A nanobody against a MoaD/ThiS family protein

An exposed β-strand poses a mixed chemical problem for a binder. Its backbone offers hydrogen bonds in a fixed geometry, while its side chains may set greasy and charged groups side by side. The target here, a MoaD/ThiS family protein from Bacillota, presented such a strand beside several loops and part of a helix. All structures and outcomes below came from a structural model and are plausible predictions, untested by experiment.

Target sequence: MEPIKVSVRGHVIKYFPGEQERFEFVSEGPISILDMLKALSVDPLLIMMVNVNGVKQPKTAMLQPGDDVLLFSPPAGG

Starting nanobody sequence: EVQLVESGGGVVQPGGSLRLSCVASRILVGDHIMAWYRQTPGNQRDWLATIFRTGSTAYADSVKGRFTVSRDNAKNTVYLQMNSLRPEDTALYYCRDEDNGYWGQGTLVTVSS

The two are predicted to dock like this:
């Protein structure tokens, strides 16, 4: 199974595995962004915007093996 | 008290493989987020891989395609399969229970010709 390539931007990086802004996530099949976040034990409310393969998507969108996902929370007012 | 005991380290040639084991006590590994880290002298411990309660896994870019984390809940054991080993993989390898922050004592892997 090809991994999902995860990129994280903003202050939320510290809530992800190894506090890494880039890592690979492996599940057996398609998984929604919400379910991936739950598996990672990351509160989905921390994530404001999502891009999949360069296209903005809702958190309910499904991810496929090999997808490139950007998880983003804009800087708080500063 | 949670105890994590790593084993399986040793000396291996570049390109070789090793499987590390982490046997847990007082927790069930399938109910916890479990991870592998490594450390070289004078450096922080580097995250390598995590296995989540669901069985999903995550990996640092530095080990992509070469390392695989897995578990056997019946043996209460987490594994790290390391393939295509390189000299830069030489380190002390630690298992960690991410839910409580507990570390094992580590197992030494040396990759040299």

Residues are numbered sequentially along each chain, without an antibody numbering scheme. The nanobody met the strand through CDR2, where Thr57 and Tyr59 made backbone hydrogen bonds to target Val26 and Glu24, respectively. Binder Arg53 hydrogen-bonded to target Ser41. In the framework, Trp47 lay against target Pro17, Gly18, Gln20 and Phe23, while Asp61 and Lys64 sat near target Glu24. This design was the first lead.

Round 1 tested F52L in CDR2, where the phenyl ring rested on target Pro17, Ala39 and Leu40. The mutation was predicted to weaken binding greatly. No reliable complex emerged, but the smaller leucine probably could not span this nonpolar patch between loop and helix.

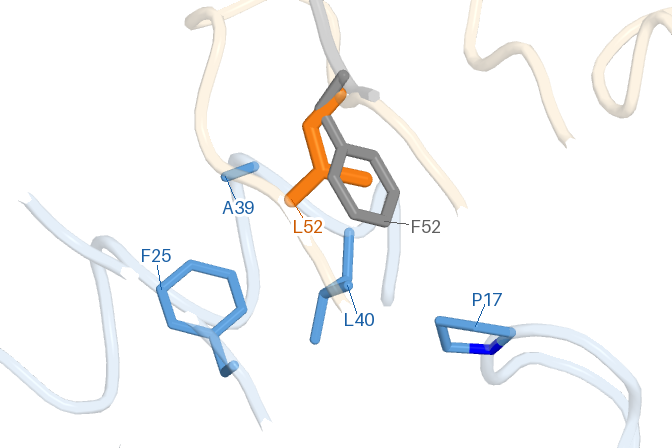
F52L, with the old side chain in gray, the new one in orange, and target Pro17, Phe25, Ala39 and Leu40 in blue. Here and below, any dashes link polar atoms that lie close in one sampled model; the description keeps to bonds found in a majority of the models.

In round 2, T50M changed a CDR2 threonine that only grazed target Pro17. A large predicted loss followed. The variant could not be placed with confidence, perhaps because the long methionine needed more room than this position offered.

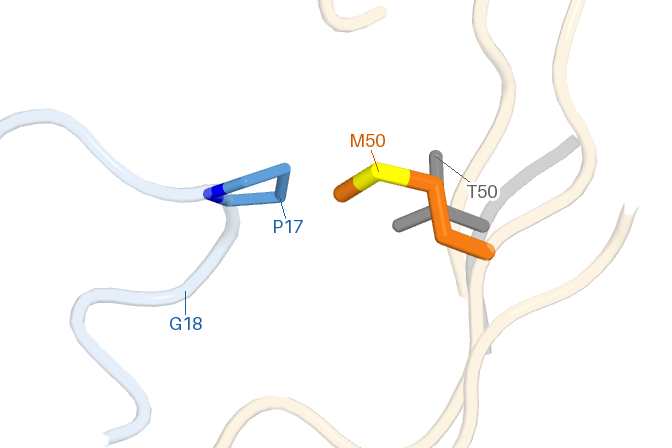
T50M beside target Pro17 and Gly18.

Round 3 introduced Y59W. The binder's tyrosine had leaned on target Val26 while its backbone paired with Glu24. Binding was predicted to strengthen, and the variant became the current lead. Tryptophan kept both interactions, added packing against target Pro3 and Glu24, and formed a further hydrogen bond to Glu24. The broader indole, which also carries an NH donor, likely suited this mixture of nonpolar and acidic surface.

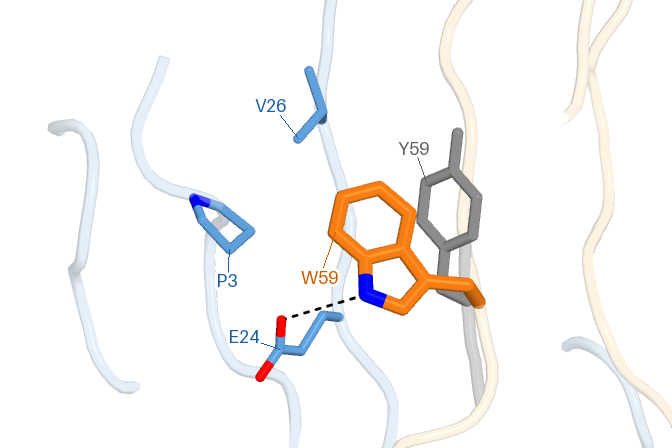
Y59W with target Pro3, Glu24 and Val26.

Round 4 applied A58D to the neighboring alanine, whose methyl group touched target Phe23. The predicted loss was large, and the model found no convincing arrangement for the pair. A carboxylate pressed against an aromatic side chain would probably shed water without finding a polar partner, and its extra bulk may have added to the cost.

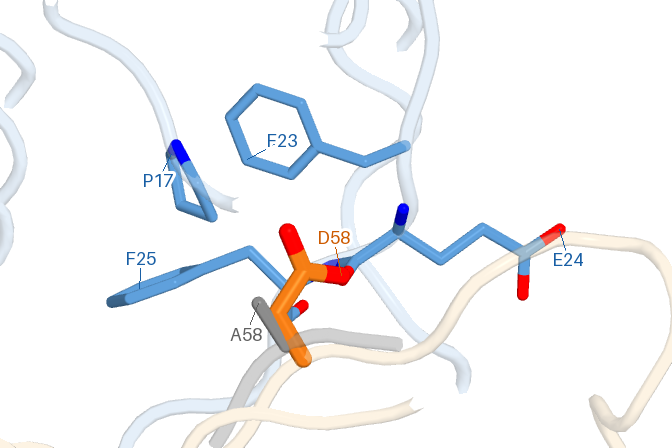
A58D, laid onto the earlier design's pose, with target Pro17, Phe23, Glu24 and Phe25.

G55Y, in round 5, gave a side chain to a CDR2 glycine that had scarcely reached target Glu28. Predicted binding was essentially unchanged, so the mutation was set aside. The tyrosine lay against Glu28, but binder Ser56 lost contact with target Ser27, and binder Trp59 lost its Pro3 contact and extra Glu24 hydrogen bond. The new packing may have been offset by these losses.

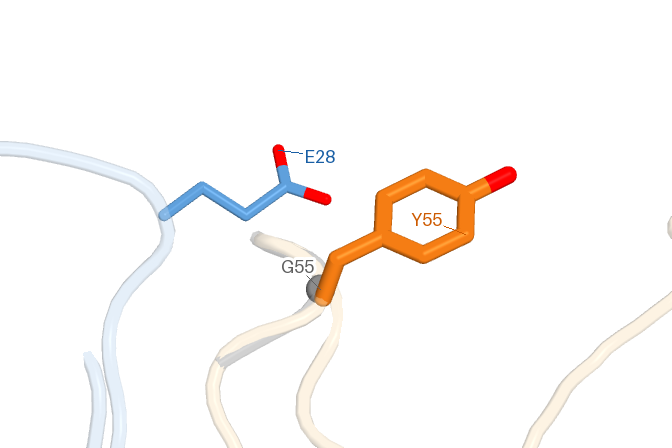
G55Y beside target Glu28.

Round 6 made W59E, replacing the indole that covered target Pro3, Glu24 and Val26. This was predicted to weaken binding severely, and left no dependable structure to inspect. Glutamate presumably gave up the broad packing surface while bringing a negative charge close to the target's own Glu24.

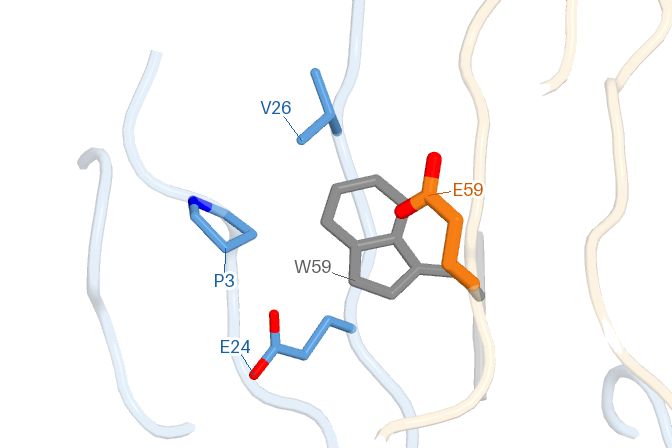
W59E, laid onto the earlier design's pose, with target Pro3, Glu24 and Val26.

In round 7, T57N altered the binder residue whose main chain bonded to target Val26. The prediction showed no appreciable change, and threonine stayed. Asparagine made the same backbone hydrogen bond and nothing more, which suggested that neither short polar side chain contributed much.

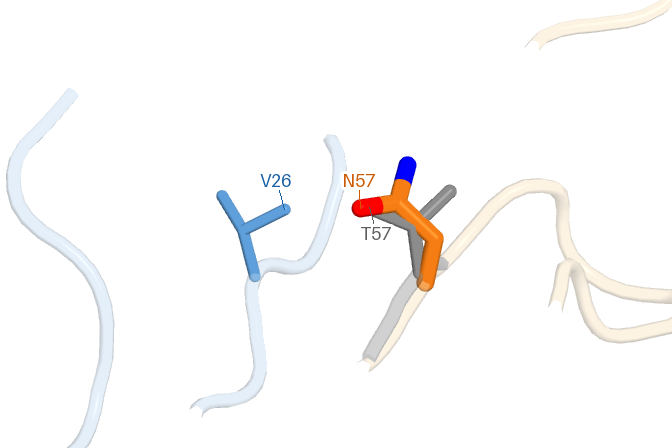
T57N with target Val26.

Round 8 tried S56I at a CDR2 serine tucked against target Phe25 and Ser27. It brought a large predicted loss. Isoleucine kept only the Phe25 contact. Binder Trp59 also came to touch Phe25, but binder Phe52 parted from Phe25 and Ala39, and binder Ala58 from Phe23. The branched side chain seemed to wedge its neighbors out of their seating.

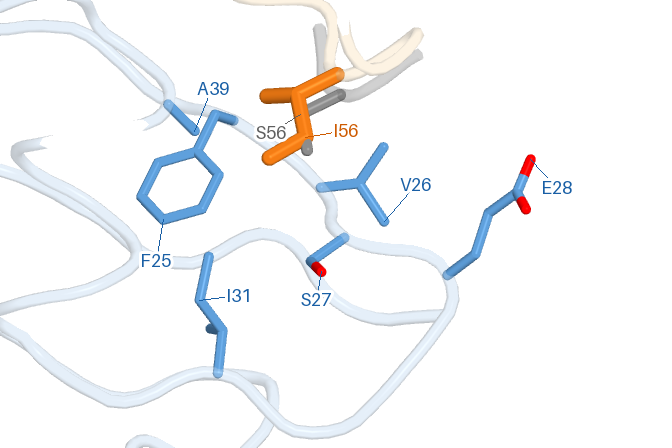
S56I among target Phe25, Val26, Ser27, Glu28, Ile31 and Ala39.

Round 9 tested F52N. In the current lead, this phenylalanine contacted target Phe25 as well as Pro17, Ala39 and Leu40. Binding was predicted to weaken sharply, with no trustworthy placement of the nanobody. A short polar amide was probably a poor substitute for a ring on such a hydrophobic surface.

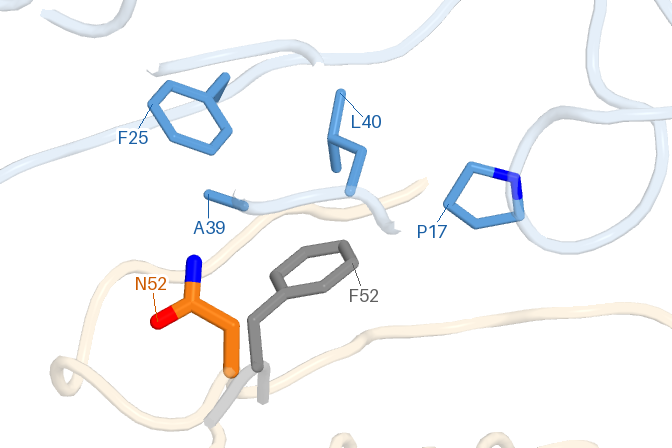
F52N with target Pro17, Phe25, Ala39 and Leu40.

With S56R, round 10 returned to the serine lying against target Phe25 and Ser27. The result was a large predicted loss. The complex was too uncertain for its contacts to be read, but arginine, like isoleucine, was likely too bulky here, whatever attraction the nearby target Glu28 might have offered.

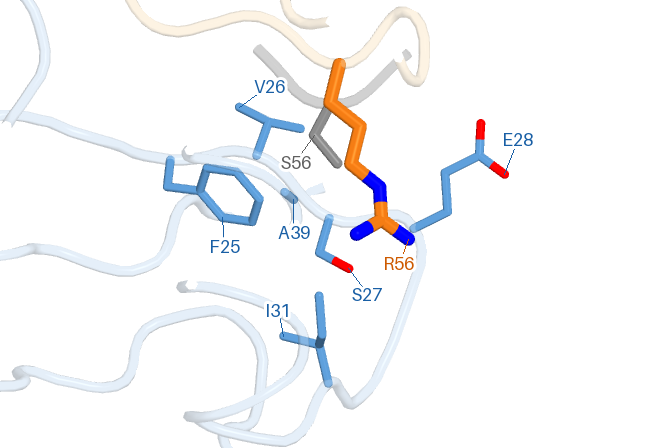
S56R among target Phe25, Val26, Ser27, Glu28, Ile31 and Ala39.

Round 11 moved to CDR1 with I33L, at a residue that just brushed target Ser41. This exchange of isomers was predicted to weaken binding greatly. Leucine touched Ser41 just as lightly, while binder Ser56 lost target Ser27 and binder Trp59 lost its Pro3 contact and extra Glu24 hydrogen bond. The same losses had accompanied the neutral G55Y, so the contacts did not readily explain the result.

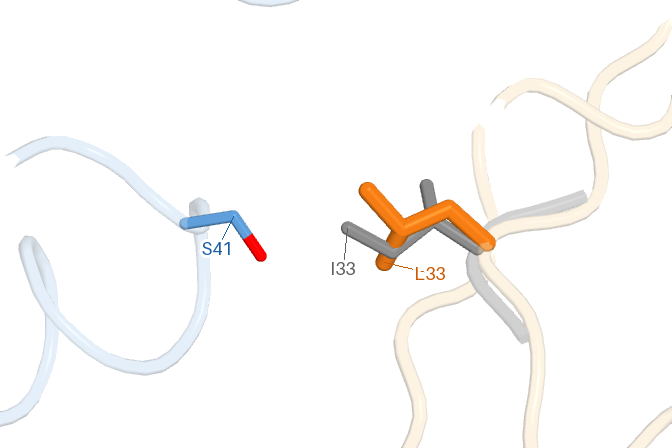
I33L beside target Ser41.

Round 12 repeated F52L, now in the lead carrying Trp59, where the phenyl ring met target Pro17, Phe25, Ala39 and Leu40. Again the predicted loss was large. This time the contacts could be read: leucine retained Phe25, Ala39 and Leu40 but missed Pro17. Hydrophobic character alone was apparently insufficient without the ring's shape and reach across the patch.

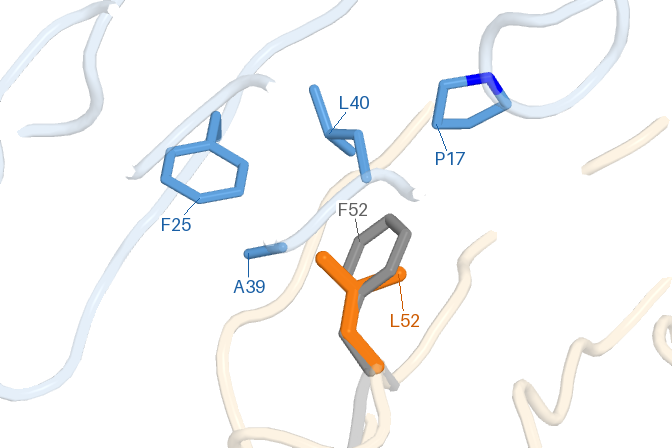
F52L with target Pro17, Phe25, Ala39 and Leu40.

In round 13, G55R replaced the glycine at the fringe of target Glu28. It gave a predicted gain and joined Y59W in the current lead. Arginine lay against Glu28 with no contacts lost elsewhere. Tyrosine had also reached that residue without benefit, so the advantage may have come from a complementary charge on a flexible chain that left its neighbors undisturbed, although no salt bridge was modelled.

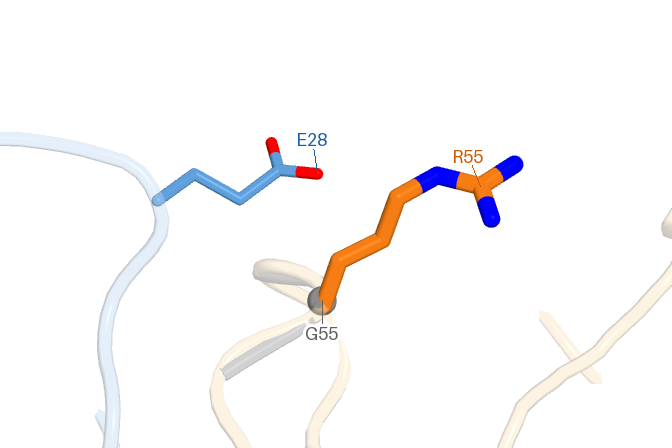
G55R beside target Glu28.

Round 14 made S56L, with the serine still resting on target Phe25 and Ser27. A steep predicted loss resulted. Leucine touched Phe25 and Leu40 but not Ser27. Binder Trp59 gained contact with Phe25, while binder Phe52 lost Ala39 and binder Ala58 lost Phe23. The resemblance to S56I suggested that a larger side chain here disturbed the surrounding fit, even when it found a new contact of its own.

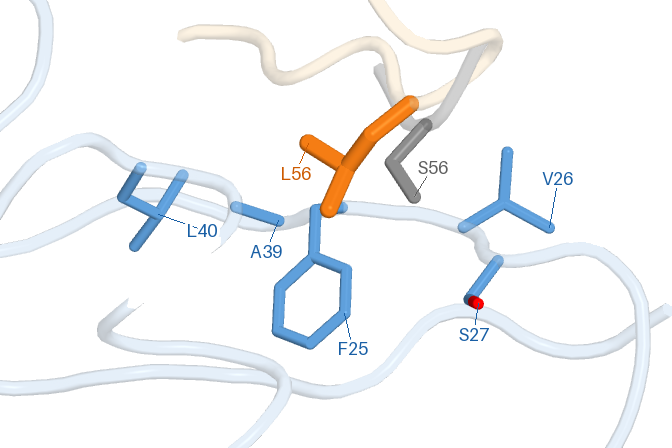
S56L among target Phe25, Val26, Ser27, Ala39 and Leu40.

Round 15 introduced T57K, where threonine held target Val26 through the backbone alone. The mutation was predicted to strengthen binding and was carried forward. Lysine preserved the hydrogen bond and also packed against Val26. Its long run of methylene groups probably supplied nonpolar contact that threonine and asparagine were too short to make.

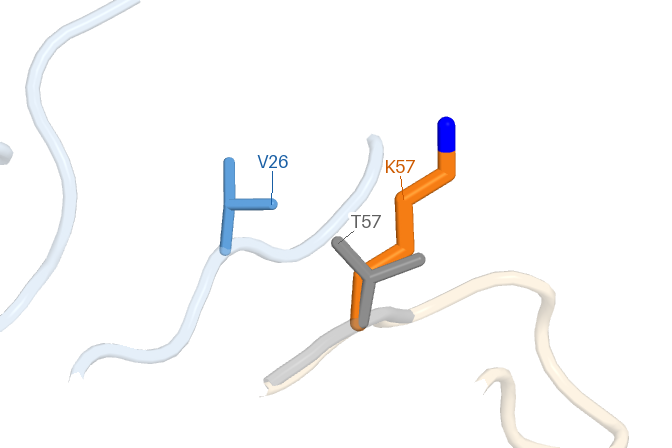
T57K with target Val26.

In round 16, I33Q changed the CDR1 isoleucine that lightly touched target Ser41. Predicted binding stayed about level, and the current lead was retained. Glutamine formed a hydrogen bond to Ser41, which may merely have replaced bonds to water. Why glutamine was tolerated when leucine was not remained unclear.

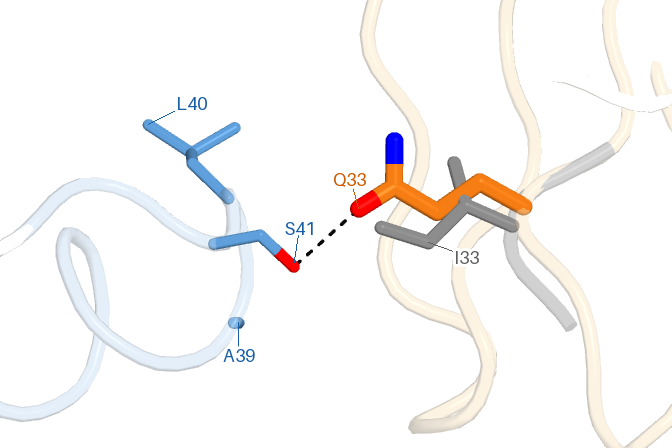
I33Q with target Ala39, Leu40 and Ser41.

The best design overall was G55R+T57K+Y59W. It showed a large predicted gain over the starting nanobody, and its interface was modelled with confidence.

Final sequence: EVQLVESGGGVVQPGGSLRLSCVASRILVGDHIMAWYRQTPGNQRDWLATIFRTRSKAWADSVKGRFTVSRDNAKNTVYLQMNSLRPEDTALYYCRDEDNGYWGQGTLVTVSS

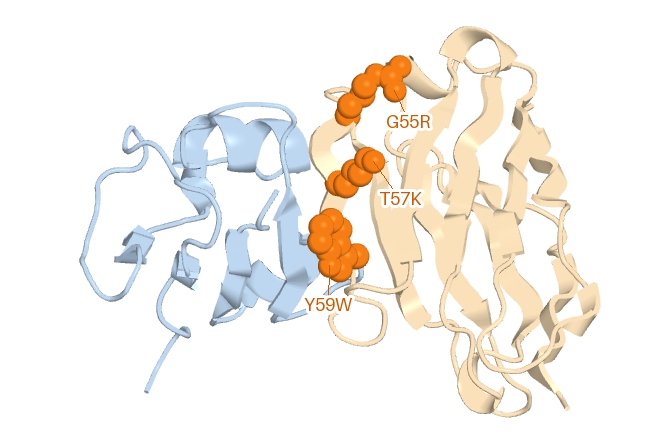
The final complex, with the target in pale blue, the binder in pale orange, and the side chains of G55R+T57K+Y59W as orange spheres.

For this target, the predictions favored a binder whose backbone at positions 57 and 59 paired with target Val26 and Glu24, with side chains adding contact around that pairing. Tryptophan suited position 59, over target Pro3, Glu24 and Val26. Lysine suited 57, along Val26, and arginine suited 55, beside Glu28. Position 52 called for phenylalanine, bridging target Pro17 to Ala39 and Leu40, while 56 and 58 did best with the small serine and alanine. Binder Trp47, Arg53 and Lys64 also carried the final interface, the last through a salt bridge to target Glu24. None of them was varied, nor was binder Asp61, which remained close to that like charge.

The predictions argued against bulky residues at binder position 56, methionine at 50, acidic side chains at 58 or 59, removal of the ring at 52, and leucine at 33. New contacts did not guarantee a predicted gain, and they accompanied one only where the existing fit along the strand was preserved.